The target was the WSC domain of mouse sialate:O-sulfotransferase 2.

Target sequence: KAKYIGCYLDDTQSRALRGVSFFDYKKMTVFRCQDNCAERGYLYAGLEFGAECYCGHKIQAANVSESDCDMECKGERGSVCGGINRLSVYRLQ

Starting minibinder sequence: QREERERELLARFRRFARENRSSYPGLSEDAFLRLIILLYLEENDPDDEEDIEILTHYVREERERQ

Folding the sequences together gives this model.
């Protein structure tokens, strides 16, 4: 259903995904972010810092090394939720 | 009361942040705020989901002031 697109650069001054966002510093998971963004009609969902979810209609930043997306999701061990200033981006359908 | 509980929660969080700031001298304020809420929640494991939302909102507002 959702397809992993890659690890992307992100910056508070120039967001890669510029729709809505929500944060859950205790229980964030990839699925929760994807579900939330899909419910709002966005094409992309991105996870950052293990706990932050950004939604958007297009990716406005550069693809970077997958090793930069090295933080686990706070709500699910073993799942990757981006990194420091790095988004793990999924395309929603 | 709820308002007093909320004030006490924020005061504890701000104290925790202040006490830990010097341990992370190389982090920007934005990165520090993101790290410190994670550490606080791990150490204090609040028993009320509303408390987590209060702290999350506070951190988000503080980051916007950066």
């Amino acid at each position: 259903k959702a397809k992993y697109i890659g690890c992307y650069l992100d910056d508070t001054q120039s967001r890669a995904l510029r729709g809505v966002s929500f944060f859950d510093y205790k229980k964030m998971t990839v699925f929760r972010c994807q579900d939330n963004c899909a419910e709002r009609g966005y094409l992309y969902a991105g996870l950052e810092f293990g706990a932050e979810c950004y939604c958007g209609h297009k990716i406005q930043a550069a693809n970077v090394s997958e090793s930069d997306c090295d933080m686990e999701c706070k709500g699910e061990r073993g799942s990757v939720c981006g990194g420091i200033n790095r988004l793990s981006v999924y395309r929603l359908q | 009361q709820r308002e007093e509980r909320e004030r006490e929660l924020l005061a504890r969080f701000r104290r925790f942040a202040r006490e830990n700031r010097s341990s992370y001298p190389g982090l920007s304020e934005d990165a520090f705020l993101r790290l410190i809420i994670l550490l606080y929640l791990e150490e204090n494991d609040p028993d009320d989901e509303e408390d987590i939302e209060i702290l999350t909102h506070y951190v988000r507002e503080e980051r916007e002031r950066q």

The structures described here were modeled rather than measured, so every effect on binding should be read as a prediction.

## Mutant 1: Thr56Ser

Thr56Ser, in the binder's third helix, probably ranked lower than the starting design, which remained the baseline. Threonine had rested against target Phe23 and Tyr25, whereas serine, which lacks its methyl group, reached only Tyr25. One turn along the helix, binder Arg60 also lost its hydrogen bonding to target Ser21 and its contact with Phe23.

Elsewhere, binder Ala31 and Leu35 settled against target Phe49, and binder Arg34 came close to the like charge of target Arg15. The methyl group may have helped seat the third helix on the aromatic rings, though the outcome itself was uncertain.

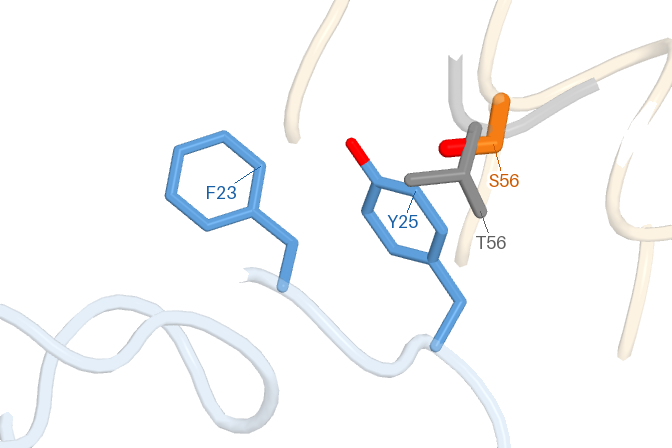
Thr56Ser beside target Phe23 and Tyr25, with the old side chain in gray, the new one in orange and the target's residues in blue. Each close-up shows one of several predicted models, with close polar atoms joined by dashes; a bond that most other predictions lack is treated as absent in the text.

## Mutant 2: Glu49Asp

Glu49Asp left the ranking about where it was, and the baseline kept its glutamate. Both acids formed a salt bridge from the third helix to target Lys27. Aspartate is one methylene shorter, a difference that a flexible lysine on a loop could plausibly absorb.

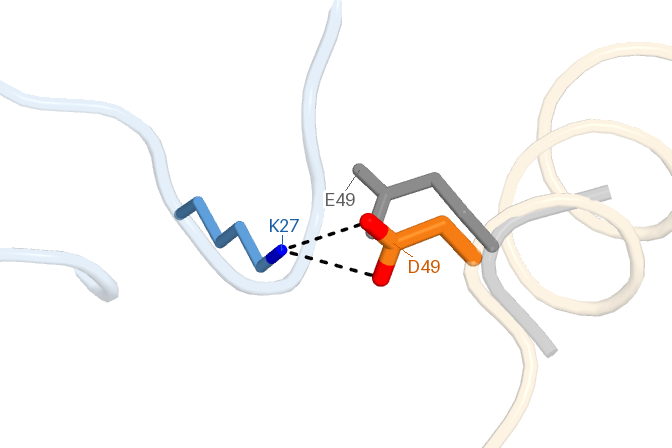
Glu49Asp shown with target Lys27.

## Mutant 3: Asp45Glu

With Asp45Glu the design ranked lower, and the substitution was dropped. Asp45, in the loop between the binder's second and third helices, had formed a salt bridge with target Lys26. Glutamate carried the same charge but only grazed that lysine. The extra length seems to have misplaced the carboxylate, showing how a conservative substitution can preserve charge and still lose a pairing.

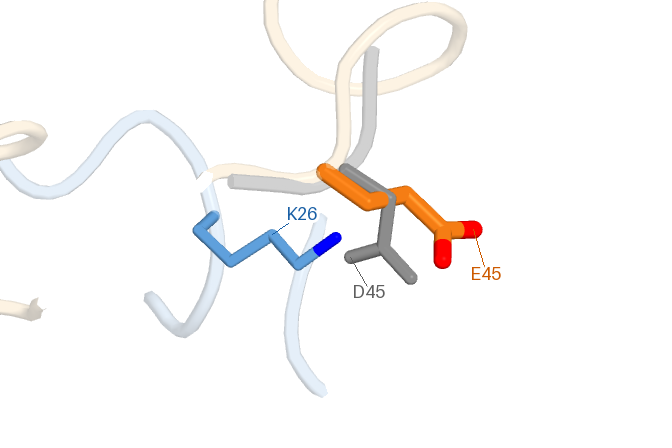
Asp45Glu shown with target Lys26.

## Mutant 4: Arg34Asn

Arg34Asn ranked far lower than the baseline and was discarded. From the second helix, Arg34 had formed salt bridges with target Glu48 and Glu52, lain against Phe49 and hydrogen-bonded to Asn85. With asparagine there, the binder could not be placed reliably on the target, so no new contacts could be assigned. A short, neutral amide presumably supplied neither the reach nor the positive charge suited to this acidic patch.

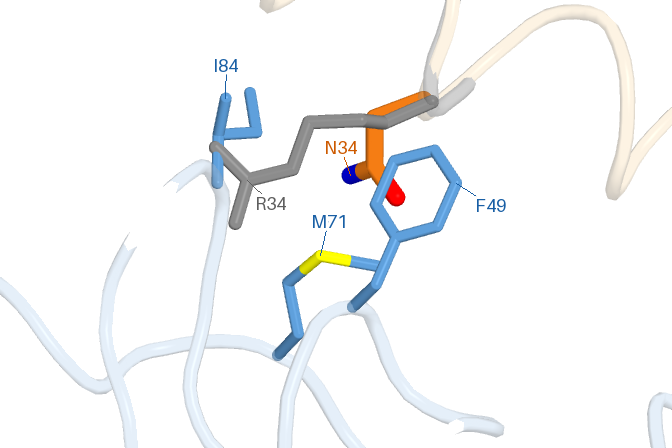
Arg34Asn, with the old binder laid onto the new pose and target Phe49, Met71 and Ile84 drawn.

## Mutant 5: Arg18Ala + Arg60Lys + Arg63Leu

The combination Arg18Ala + Arg60Lys + Arg63Leu ranked lower, leaving the baseline as it was. Position 18, in the first helix, had no consistent contact with the target in either form. In the third helix, Lys60 still lay against target Ser21 and Phe23 but lacked the arginine's hydrogen bonding to Ser21. Leu63 touched target Phe23, giving up Arg63's salt bridge with Glu52 and hydrogen bond to Tyr25, along with its closeness to the positive Arg15.

Binder Asp30 gained packing and a hydrogen bond with target Thr12, while binder Arg34 drew near target Arg15. The lost polar contacts were a plausible cause of the drop, but no substitution could be blamed individually.

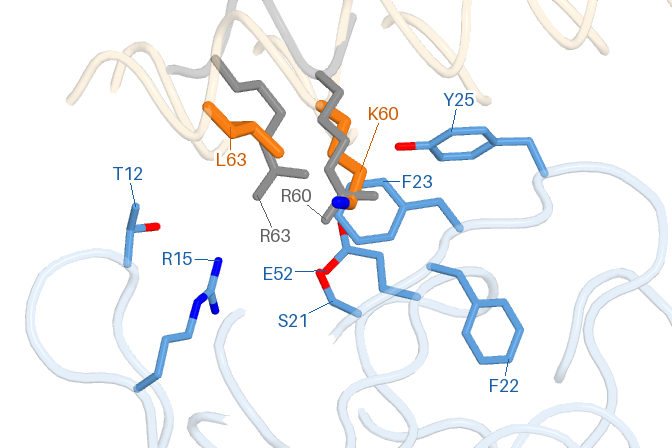
Arg63Leu and Arg60Lys among target residues including Arg15, Ser21, Phe23, Tyr25 and Glu52.

## Mutant 6: Leu35Ile

Leu35Ile ranked roughly level with the baseline and was not adopted. Either isomer at this second-helix position only brushed target Phe49, so moving the branch point probably had little packing to alter. A salt bridge appeared between binder Glu42 and target Lys74, with no evident net benefit.

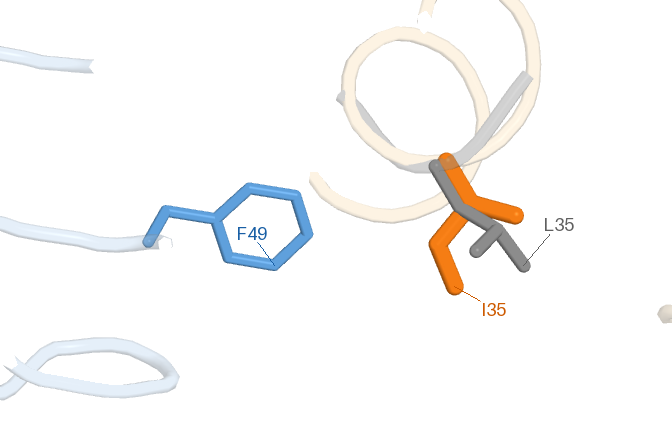
Leu35Ile shown with target Phe49.

## Mutant 7: Arg34Phe

The Arg34Phe mutant ranked far lower, so arginine stayed. As with asparagine, the modeling gave no trustworthy arrangement of the complex. Phenylalanine is large and could in principle stack on target Phe49, but it cannot replace the salt bridges to Glu48 and Glu52 or the hydrogen bond to Asn85. Taken together, the two mutants suggested that neither polarity nor bulk alone could stand in for a long, positively charged side chain.

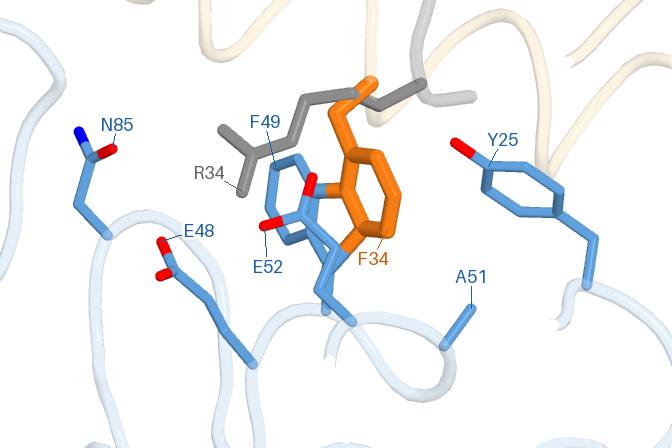
Arg34Phe with target Tyr25, Glu48, Phe49, Ala51, Glu52 and Asn85.

## Mutant 8: Glu42Trp

Glu42Trp moved the design lower in the ranking and was set aside. Neither the glutamate nor the tryptophan, late in the second helix, held a persistent contact with the target in this comparison. The substitution exchanged a negative charge for a bulky aromatic ring, but the contacts did not explain the result.

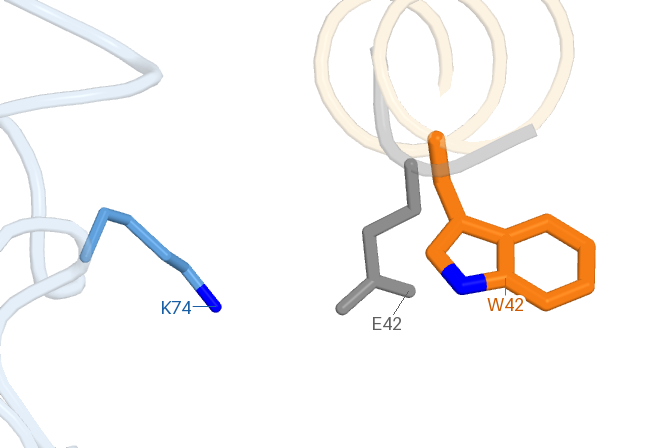
Glu42Trp shown with target Lys74.

## Mutant 9: Asp30Ser + Leu35Phe + Leu38Gln

Together, Asp30Ser + Leu35Phe + Leu38Gln ranked far lower, and none was kept. All three lay in the second helix. Asp30 and Leu35 had made only glancing contact with target Thr12 and Phe49, respectively, while Leu38 had nestled against target Tyr25, Phe49 and Lys74.

The mutant had no dependable docked position. A polar amide among the target's aromatic rings, crowding by the new phenylalanine or loss of the aspartate could each have contributed, and their effects could not be separated.

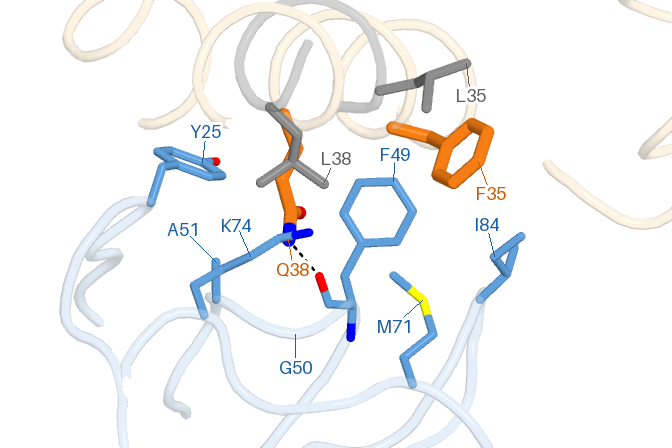
Leu38Gln and Leu35Phe with target residues including Tyr25, Phe49, Lys74 and Ile84.

## Mutant 10: Ile37Met

Ile37Met ranked lower, and the baseline retained isoleucine. Both side chains packed from the second helix against target Tyr25, and the differences appeared elsewhere. Binder Glu49 lost its salt bridge with target Lys27, Arg60 its hydrogen bond to the backbone of target Ser21, and Arg63 its hydrogen bond to target Tyr25.

In exchange, binder Asp30 hydrogen-bonded to target Thr12, and binder Arg34 and Leu35 packed against target Glu52 and Phe49, respectively. The longer, more flexible methionine may have shifted the binder in favor of its second helix at the expense of its third.

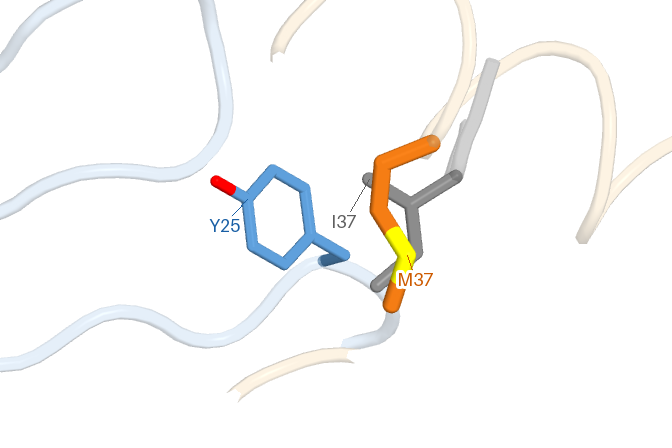
Ile37Met shown with target Tyr25.

## Mutant 11: Leu38Ile

Leu38Ile ranked higher and became the new baseline. Isoleucine met the same target residues as leucine had: Tyr25, Phe49 and Lys74. The only contact to change was the hydrogen bond from binder Arg60 to the backbone of target Ser21, which disappeared. A subtle difference in shape may have mattered, but the contacts offered no clear reason for the gain.

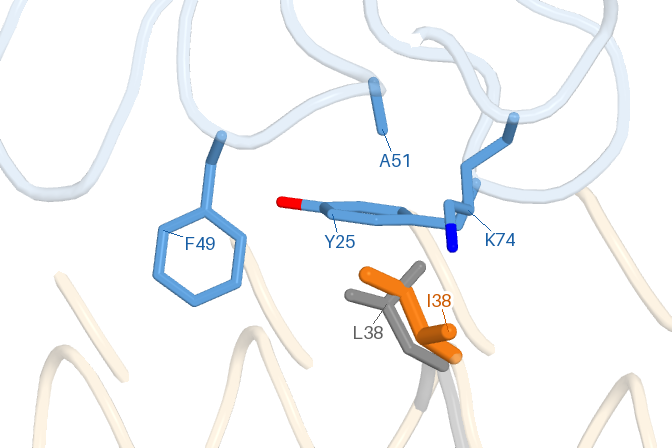
Leu38Ile with target Tyr25, Phe49, Ala51 and Lys74.

## Mutant 12: Leu41Ile

Adding Leu41Ile ranked the design slightly higher, and the baseline now carried both Ile38 and Ile41. Near the end of the second helix, leucine had leaned on target Tyr25. Isoleucine kept that contact and also reached target Lys26. The hydrocarbon stretch of a lysine offers a surface for nonpolar packing, which might account for the small improvement.

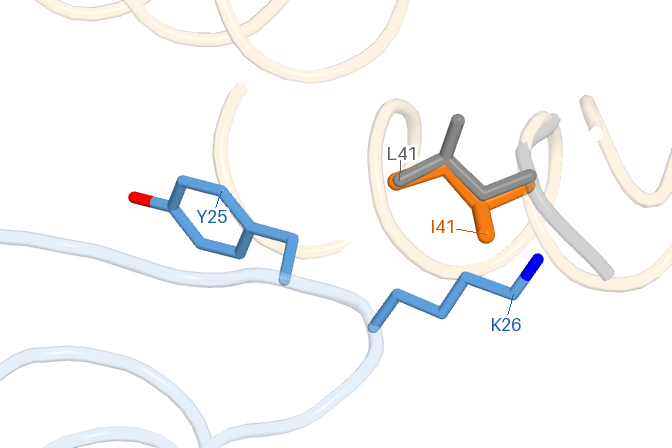
Leu41Ile with target Tyr25 and Lys26.

## Mutant 13: Arg34Leu + Asp45Gln + Arg63Lys

Arg34Leu + Asp45Gln + Arg63Lys ranked far lower than the updated baseline and went no further. Beforehand, salt bridges had linked binder Arg34 to target Glu48 and Glu52, binder Asp45 to target Lys26, and binder Arg63 to target Glu52. Afterward, the binder's placement was too uncertain for contacts to be read.

Leucine and glutamine each removed a charge, while lysine preserved one. Losing Arg34 could have been enough, judging by the single substitutions there, although the other changes may have added to the damage.

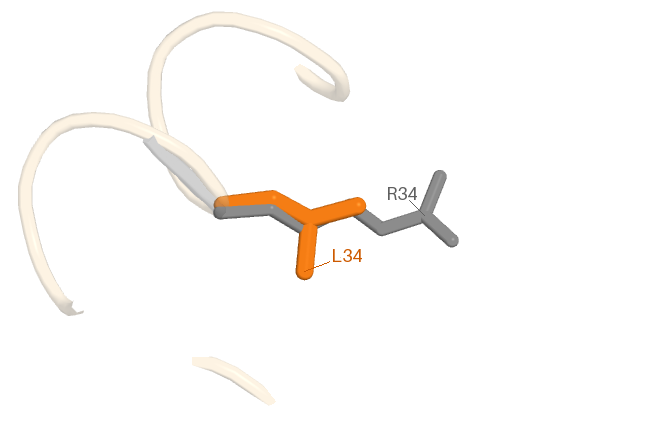
Arg34Leu, with the old binder laid onto the new pose and no target residue close enough to be drawn.

## Mutant 14: Ala11Gly + Ala31Leu + Ile38Ser

With Ala11Gly + Ala31Leu + Ile38Ser the design ranked higher, and all three substitutions entered the baseline. Position 11, in the first helix, had no lasting target contact before or after. In the second helix, Ala31 had scarcely reached target Phe49, whereas leucine packed against both Phe49 and Ile84. Ser38 went the other way, only skimming target Tyr25, Phe49 and Lys74 where isoleucine had packed against them.

Binder Arg63 regained a hydrogen bond to target Tyr25 that the preceding baseline lacked, and binder Glu42 lost a salt bridge it had made there with target Lys74. The new hydrophobic contact at position 31 may have outweighed the packing lost at 38, but none of these substitutions was tested alone.

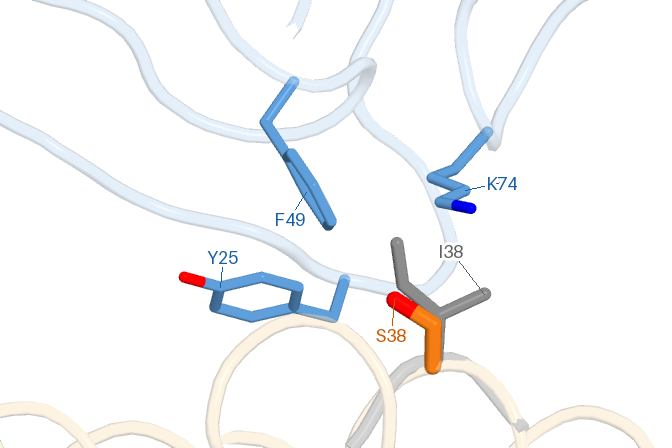
Ile38Ser with target Tyr25, Phe49 and Lys74.

## The resulting design

Mutant 14 was the best design overall and ranked far higher than the start, with a confidently predicted interface. It differed from the starting sequence by Ala11Gly + Ala31Leu + Leu38Ser + Leu41Ile.

Final sequence: QREERERELLGRFRRFARENRSSYPGLSEDLFLRLIISLYIEENDPDDEEDIEILTHYVREERERQ

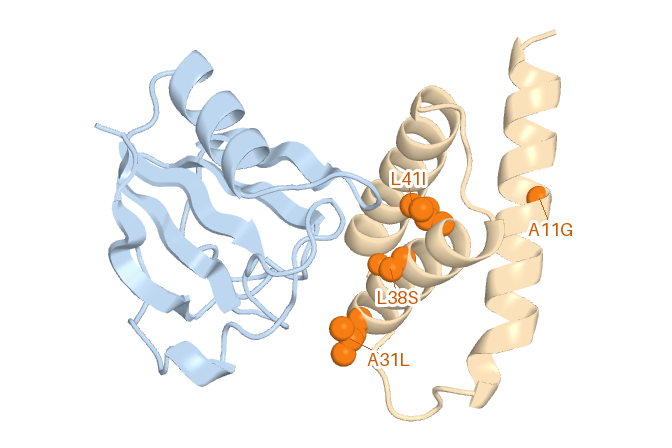
The whole final complex, with the target in pale blue, the binder in pale orange and the side chains that differ from the start as orange spheres.

## What the predictions favored

Above all, the predictions favored arginine at binder position 34, where it paired with target Glu48 and Glu52 and also contacted Phe49 and Asn85. Along the same helix they favored aliphatic side chains: isoleucine at 37 against target Tyr25, isoleucine by a slight margin at 41 against Tyr25 and Lys26, and possibly leucine at 31 against Phe49 and Ile84. Position 38 was less settled, since isoleucine outranked leucine yet serine was tolerated in the best combination.

In the rest of the modeled interface, binder Asp45 paired with target Lys26, which also met binder Ile52 and the backbone of Pro46. Either acid at binder position 49 suited target Lys27. Threonine was probably preferable to serine at binder position 56, against target Phe23 and Tyr25. Binder Arg60 and Arg63 supplied polar contacts to target Ser21, Tyr25 and Glu52, though they were only ever changed in combinations.

The predictions argued most strongly against replacing Arg34 and against the combination Asp30Ser + Leu35Phe + Leu38Gln. They also disfavored a longer acid at binder position 45, methionine at 37, tryptophan at 42 and the combination Arg18Ala + Arg60Lys + Arg63Leu.